# Two helices against a bacterial tyrosine phosphatase

Our target is a protein-tyrosine-phosphatase from Neptunomonas, an enzyme of the class that removes phosphate from tyrosine. The binder is a 65-residue minibinder, and here are both chains.

Target sequence: MLAELIERFTKKKPSVKVLVVCMENVCRSPMAEGALKQAVAKHGLAAAVEVKSAGTLVSQPGRRPDVRAIKVAQARGIDITTTRSKIIKPADFTYYDYILAADKDVLSSLQKINKPDAYGKILLLMSFVKNPDTLEIPDPYFGNIAGFERVMDLVERAAEEMVSTLISTNSIHD

Starting binder sequence: DERARRILELLEELKREGAYDYARYMKLLFKIARRRFGPGSEERRAAEELLIRRMRKYLEERRRQ

Structure prediction before any mutation:
């Protein structure tokens, strides 16, 4: 009984667990979560890679993504409508193999909160991009739809580069 | 305290620059950070420092136009 439960519990365990983080978890990180899930699925790795998102300062947990984020993602074939905003929790720093910050301000906040235990796993999402024009994904909230399009372009590129890195390092084989 | 004073100064500067909606949003997040995280916690410190950086960056970008 217990051995069977343990085996069942661990049988379909993802090899890699990824959390993408921005401030509110309604614009950048839901879009990045969607882009990562799409890239993972495109490479046939959905059972091996778990992707979620969270925020460092969430004004109202349980919110749907910003309607502009939903629209831009949908135009790219990415459905983020089931994502709900949530606050990053202490347990997340233990559970996830990668905690990916949208920008340097979010990165600094995450490192300050859990510096000793999360050393080396808290990274900029754009750090996976080779020769990037920017290491930061701008907050589009107080801009126009073009800002959301730029975010979507950035997170799609970063998602593909990250999946390529995971494959080449064999992090998702075994 | 020093971070609260700095945040209030930045909020006033945002209003002087006409960024009223952004200032209201930053003030909301400041109040939420203080309600959600205890005094002296690393979470509150991290949240308030993030707000300071975001408001400074916003003002810098606004002034470049």
């Amino acid at each position: 009984m217990l051995a069977e439960l343990i085996e069942r519990f661990t049988k379909k365990k993802p090899s890699v667990k990824v959390l993408v983080v921005c401030m509110e978890n309604v614009c950048r990180s839901p879009m990045a979560e969607g882009a990562l899930k799409q890239a993972v699925a495109k490479h046939g790795l959905a059972a091996a890679v778990e992707v979620k998102s969270a925020g460092t300062l969430v004004s109202q947990p349980g919110r749907r993504p910003d309607v502009r984020a939903i629209k831009v993602a949908q135009a790219r074939g990415i459905d983020i409508t089931t994502t709900r905003s949530k606050i990053i929790k202490p347990a997340d720093f233990t559970y996830y193999d990668y905690i990916l910050a949208a920008d340097k301000d979010v990165l600094s906040s995450l490192q300050k909160i859990n510096k000793p235990d999360a050393y080396g796993k808290i990274l900029l999402l754009m750090s996976f991009v080779k020769n990037p024009d920017t290491l930061e994904i701008p907050d589009p909230y107080f801009g126009n739809i073009a800002g959301f399009e730029r975010v979507m372009d950035l997170v799609e590129r970063a998602a593909e580069e990250m999946v390529s890195t995971l494959i080449s390092t064999n992090s998702i084989h075994d | 305290d020093e971070r609260a004073r700095r945040i209030l100064e930045l909020l006033e500067e945002l209003k002087r620059e006409g960024a009223y909606d952004y200032a209201r949003y930053m003030k909301l997040l400041f109040k939420i950070a203080r309600r959600r995280f205890g005094p002296g916690s690393e979470e509150r410190r991290a949240a308030e420092e993030l707000l300071i950086r975001r408001m400074r960056k916003y003002l810098e970008e606004r002034r470049r136009q």

Everything said here about structure or binding comes from computational prediction, not from measurement.

## The site

The target offers a mixed surface. Its greasy parts are M23, L57, V58, P61, I87, V106, I113 and F142. Around them sit acidic residues, E24, D103, D105, E136 and D139, and two basic ones, R28 and K112.

The binder covers this with helix 2 and helix 3. On helix 2, Y22 and Y25 rest against target F142, L29 reaches M23 and L57, and R36 hydrogen-bonds to the backbone of V58. On helix 3, L50 sits against M23, D105 and V106, while A47 and L51 cover L57. R53, R54 and K57 pair with target acids, E49 pairs with K112, and the backbone of A46 hydrogen-bonds to S109.

Each step is compared with the current lead, and a change is carried forward only if the prediction improves. Try guessing each outcome before you hear it.

## Helix 2 and helix 3 over M23

The first step is Y25H. In the starting design, Y25 on helix 2 touches target M23, E24 and F142, and hydrogen-bonds to E24. The Y25H change seems to hurt, and the predicted loss is large, so the start remains the current lead. The model no longer settles on a trustworthy arrangement, so there are no new contacts to read. Histidine is smaller and more polar than tyrosine, which may leave the greasy neighbors less well covered.

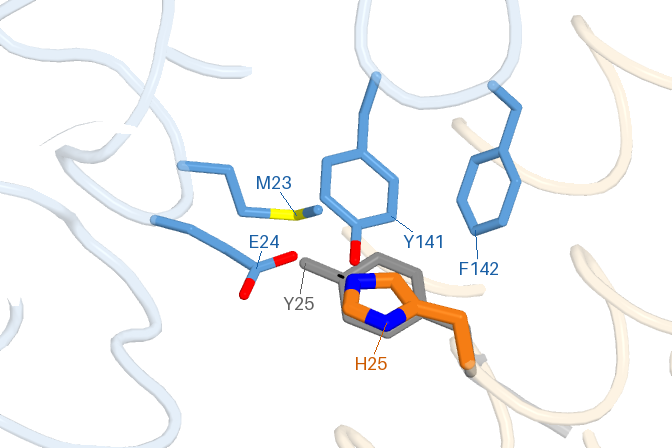
Close-up of Y25H, with the old side chain in gray, the new one in orange, and target residues M23, E24, Y141 and F142 in blue. Throughout, dashed lines are the polar contacts of just the one model drawn; the text goes by what most predictions agree on, which may be fewer bonds.

Next, L50F on helix 3. L50 lies against target M23, D105 and V106. Introduced into the binder, L50F gives a predicted affinity that is severely compromised, and the lead stays put. Again the computed complex is too uncertain to show what F50 would touch. Phenylalanine is also greasy but bulkier, so lack of room is a reasonable guess.

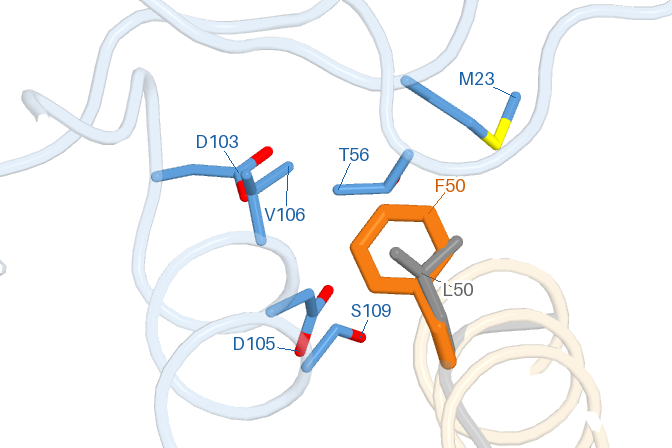
Close-up of L50F, the variant laid onto the earlier design's pose, with target residues M23, T56, D103, D105, V106 and S109.

Back on helix 2, we try L29I. L29 touches target M23, L57 and S59. Predicted binding verdict, L29I in the binder: much worsened. The lead is unchanged, and I29 has no reliable contacts to report. The two side chains are equally greasy and equal in size, so the difference probably lies in their shape.

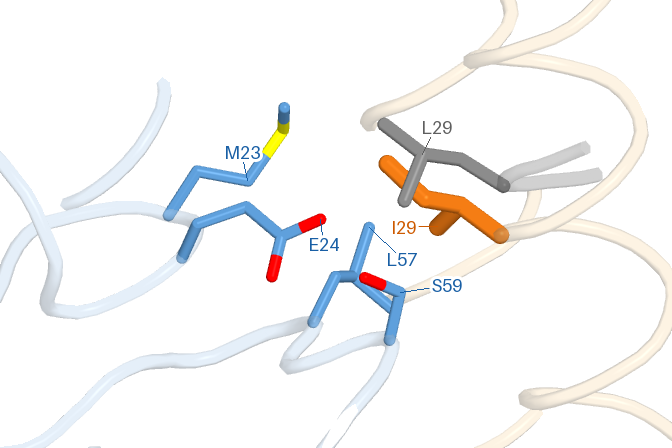
Close-up of L29I, with target residues M23, E24, L57 and S59.

## Along helix 3, from I113 to D139

Now E43D. E43 on helix 3 rests on target I113. The E43D change seems to hurt, again with a large predicted loss, and it is not kept. The model gives no dependable placement for D43. The charge is the same but the side chain is shorter, so it may reach I113 less well.

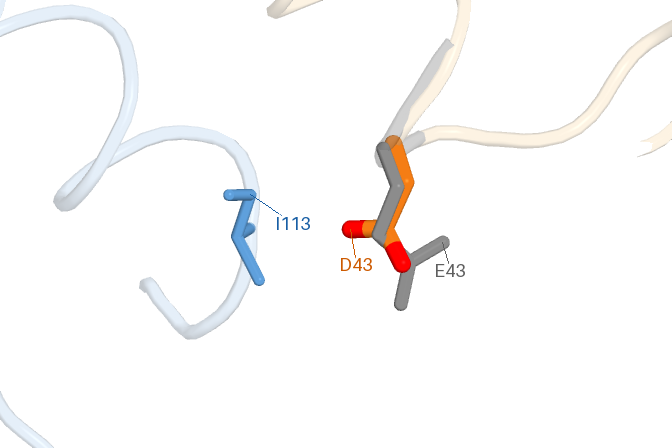
Close-up of E43D, the variant laid onto the earlier design's pose, with target residue I113.

Further along the helix comes R54E. R54 touches target D105 and forms a salt bridge with D139, although it also sits near R28, which carries the same charge. Introduced into the binder, R54E gives an affinity that is predicted to be badly compromised, so R54 stays. No firm contacts emerge for E54. A negative side chain facing D105 and D139 would be expected to repel them, and that likely outweighs any attraction to R28.

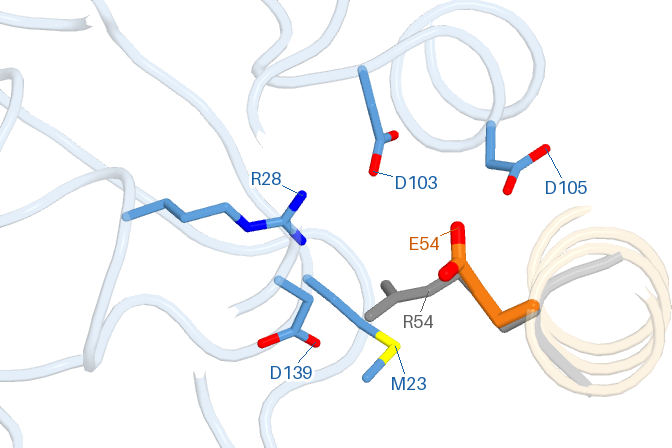
Close-up of R54E, the variant laid onto the earlier design's pose, with target residues M23, R28, D103, D105 and D139.

## Across both helices

This step makes three changes at once, L29Y/R36I/R53G. L29 covers target M23, L57 and S59. R36 hydrogen-bonds to the backbone of V58 and lies on I87. R53 touches D105 and forms a salt bridge with it. Predicted binding verdict, L29Y/R36I/R53G in the binder: far worse, and the lead holds. None of the three new residues can be placed with confidence. R36I and R53G both remove a positive charge, which may matter on a site this acidic, but the step cannot say which change does the damage.

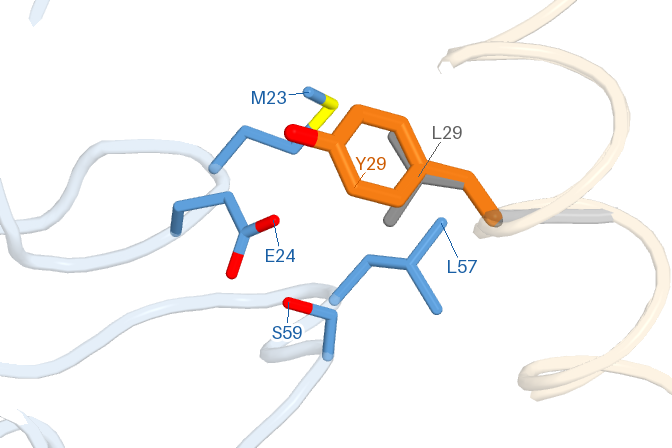
Close-up of L29Y, the variant laid onto the earlier design's pose, with target residues M23, E24, L57 and S59.

A smaller change follows, A33V on helix 2. A33 only grazes target L57. The A33V change seems to hurt, and the predicted drop is large despite that light contact. The lead is kept, and V33 cannot be located reliably. Valine is bulkier than alanine, so crowding is possible.

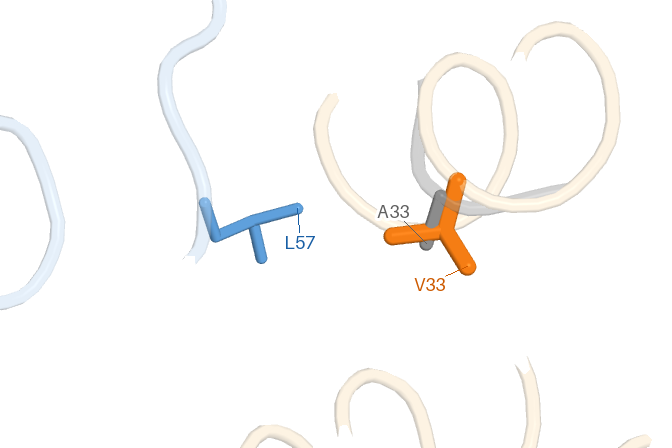
Close-up of A33V, with target residue L57.

Then another triple, R36S/E42V/E43Q. R36 holds the V58 backbone and lies on I87, E42 makes a slight contact with K112, and E43 rests on I113. Introduced into the binder, R36S/E42V/E43Q gives a predicted affinity that is plainly compromised, though the loss is less extreme than in the steps before it. The lead stands, and the model offers no secure contacts for the new residues. All three changes remove a charge, which may contribute, but their effects cannot be separated.

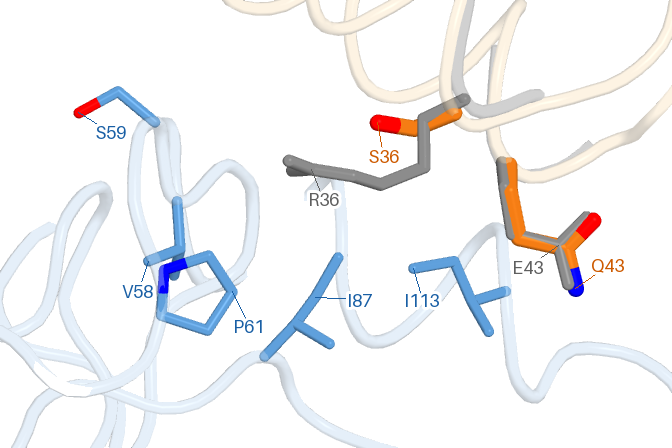
Close-up of R36S and E43Q, with target residues V58, S59, P61, I87 and I113.

## K112 and S59

Next is E49D on helix 3. E49 forms a salt bridge with target K112. Predicted binding verdict, E49D in the binder: improved. D49 is carried forward in the new current lead. It keeps the salt bridge with K112, as its unchanged negative charge would allow, so the contacts do not explain the gain.

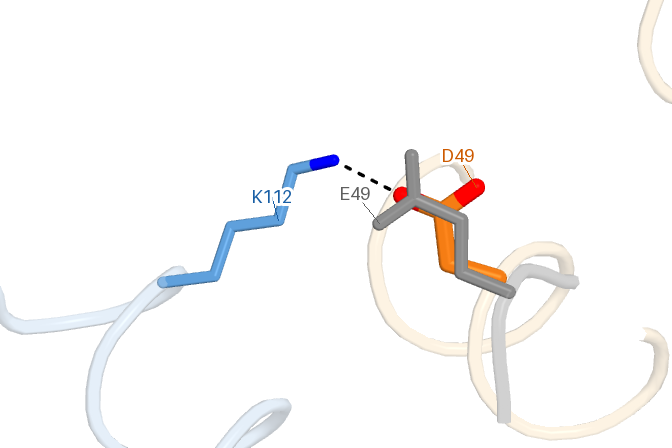
Close-up of E49D, with target residue K112.

On helix 2, I32V. I32 rests on target S59. The I32V change seems to help, by a plain margin in the prediction, and V32 joins the lead. V32 still rests on S59, while elsewhere K57 loses its salt bridge with target E136. Nothing in those contacts accounts for the improvement.

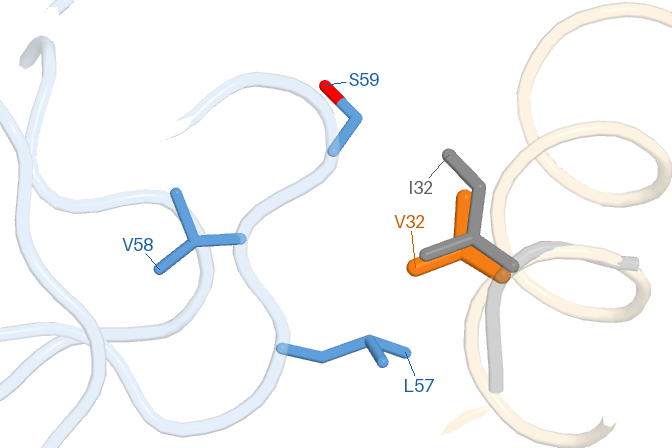
Close-up of I32V, with target residues L57, V58 and S59.

## Y25 beside E24 and F142

Y25H now returns, on a lead that carries D49 and V32. Y25 still touches target M23, E24 and F142 and hydrogen-bonds to E24. Introduced into the binder, Y25H gives a predicted affinity that is heavily compromised here too, and the lead keeps its tyrosine. H25 again has no trustworthy position. The earlier guess, a smaller and more polar side chain, still fits.

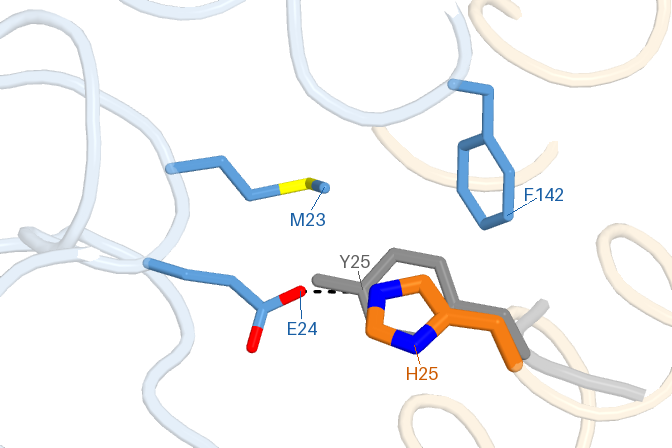
Close-up of Y25H, with target residues M23, E24 and F142.

At the same position we try Y25D, replacing the same set of contacts. Predicted binding verdict, Y25D in the binder: greatly worsened. The lead does not move, and D25 has no clear contacts. Aspartate gives up the aromatic ring and brings a negative charge close to E24, a poor match on both counts.

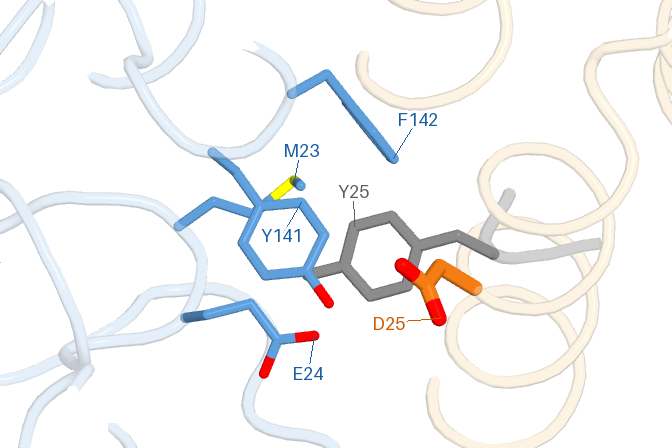
Close-up of Y25D, with target residues M23, E24, Y141 and F142.

## The K112 edge and the F142 end

On helix 3, E42N. In this lead, E42 rests on target K112. The E42N change seems to help, with a plain predicted gain, and N42 is carried forward. N42 makes only slight contact with K112 and I113, while R36 on helix 2 picks up a contact with P61. That extra contact may contribute, but the local contacts do not explain the gain.

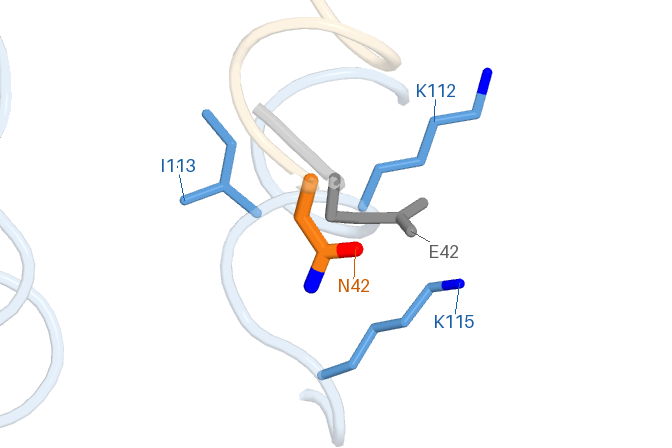
Close-up of E42N, with target residues K112, I113 and K115.

At the start of helix 2, D21P. D21 just grazes target F142. Introduced into the binder, D21P gives an affinity that is conserved, as far as the prediction can tell, so the lead keeps D21. P21 grazes F142 in the same way, and L50 gains a contact with V106. Little changes at the position itself, in keeping with the level result.

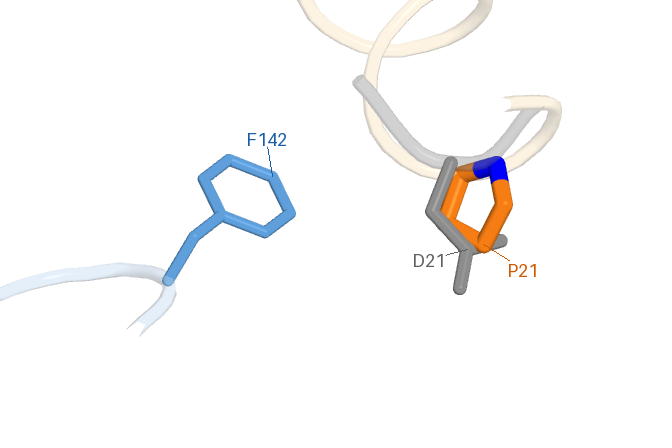
Close-up of D21P, with target residue F142.

Three changes come together in D21E/F37W/R45D. D21 grazes target F142, F37 in the loop lightly touches T56 and L57, and R45 on helix 3 has no steady contact. Predicted binding verdict, D21E/F37W/R45D in the binder: improved, and all three enter the lead. E21 now rests on F142, W37 on L57, and D45 on K112. Against that, R36 loses P61 and D49 loses its salt bridge with K112. The larger ring on L57 and the opposite charge beside K112 both make sense, but the credit cannot be divided.

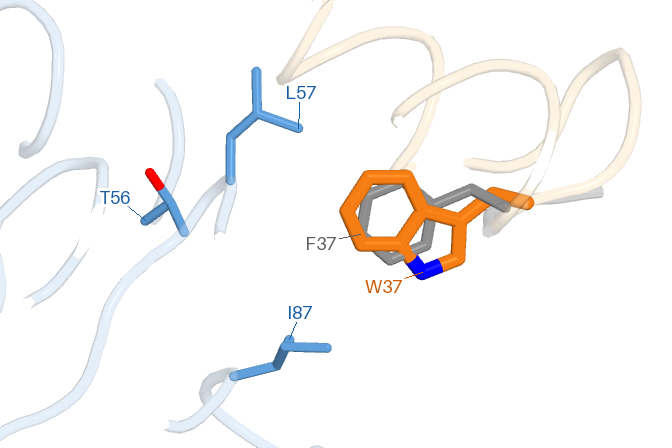
Close-up of F37W, with target residues T56, L57 and I87.

Y25H comes up once more, on this newer lead, where Y25 has its familiar contacts with target M23, E24 and F142. The Y25H change seems to do nothing much: predicted binding is about level, and the lead keeps Y25. This time H25 is placed, holding the hydrogen bond to E24 and the contact with F142 but not the one with M23, while L29 gains a contact with E24. Those retained contacts may be why the change is tolerated here.

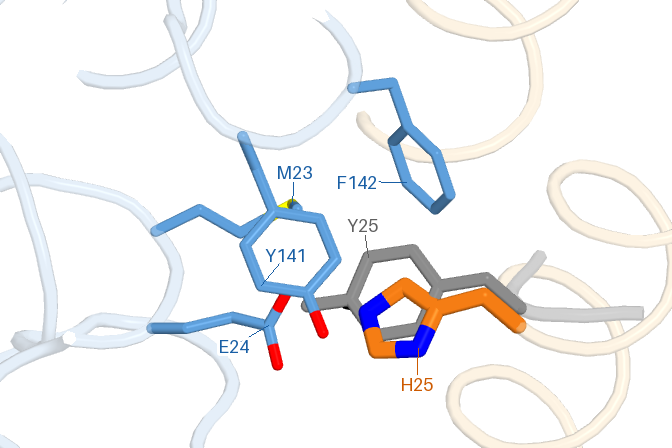
Close-up of Y25H, with target residues M23, E24, Y141 and F142.

## The lead we end with

The best design overall is the one that took in D21E/F37W/R45D, on top of E49D, I32V and E42N. It is predicted to be far better than the start.

Final binder sequence: DERARRILELLEELKREGAYEYARYMKLLFKVARRRWGPGSNERDAAEDLLIRRMRKYLEERRRQ

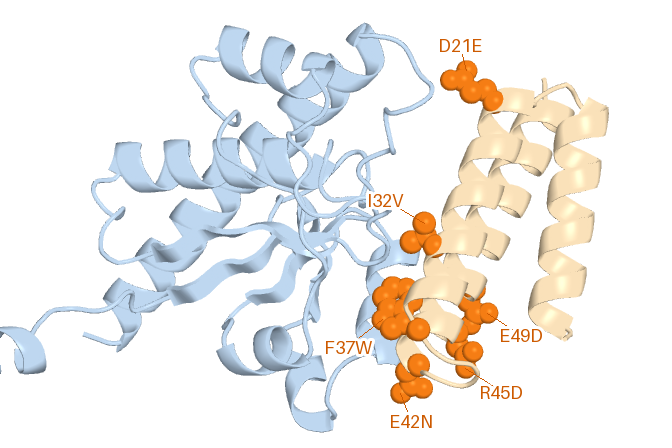
The whole final complex, target in pale blue and binder in pale orange, with the side chains that differ from the start as orange spheres.

## What this target wants from a binder

Over M23 and L57, the predictions favor leucine at positions 29 and 50 and a small residue at 33. Isoleucine at 29, phenylalanine at 50 and valine at 33 each cost a great deal on their own. At 32, valine is preferred to isoleucine.

Beside E24 and F142, position 25 suits an aromatic side chain that can hydrogen-bond. Tyrosine is the safer choice, since histidine is level in one background and much worse in two others. Avoid aspartate there.

Facing D105 and D139, keep position 54 positive. Arginine at 36 and 53 also looks worth keeping, but those positions were changed only in groups, so that advice is tentative.

Near K112 and I113, small differences count. Glutamate is favored over aspartate at 43, aspartate over glutamate at 49, and asparagine over glutamate at 42. Glutamate at 21, tryptophan at 37 and aspartate at 45 are favored as a set, and their separate worth is unknown.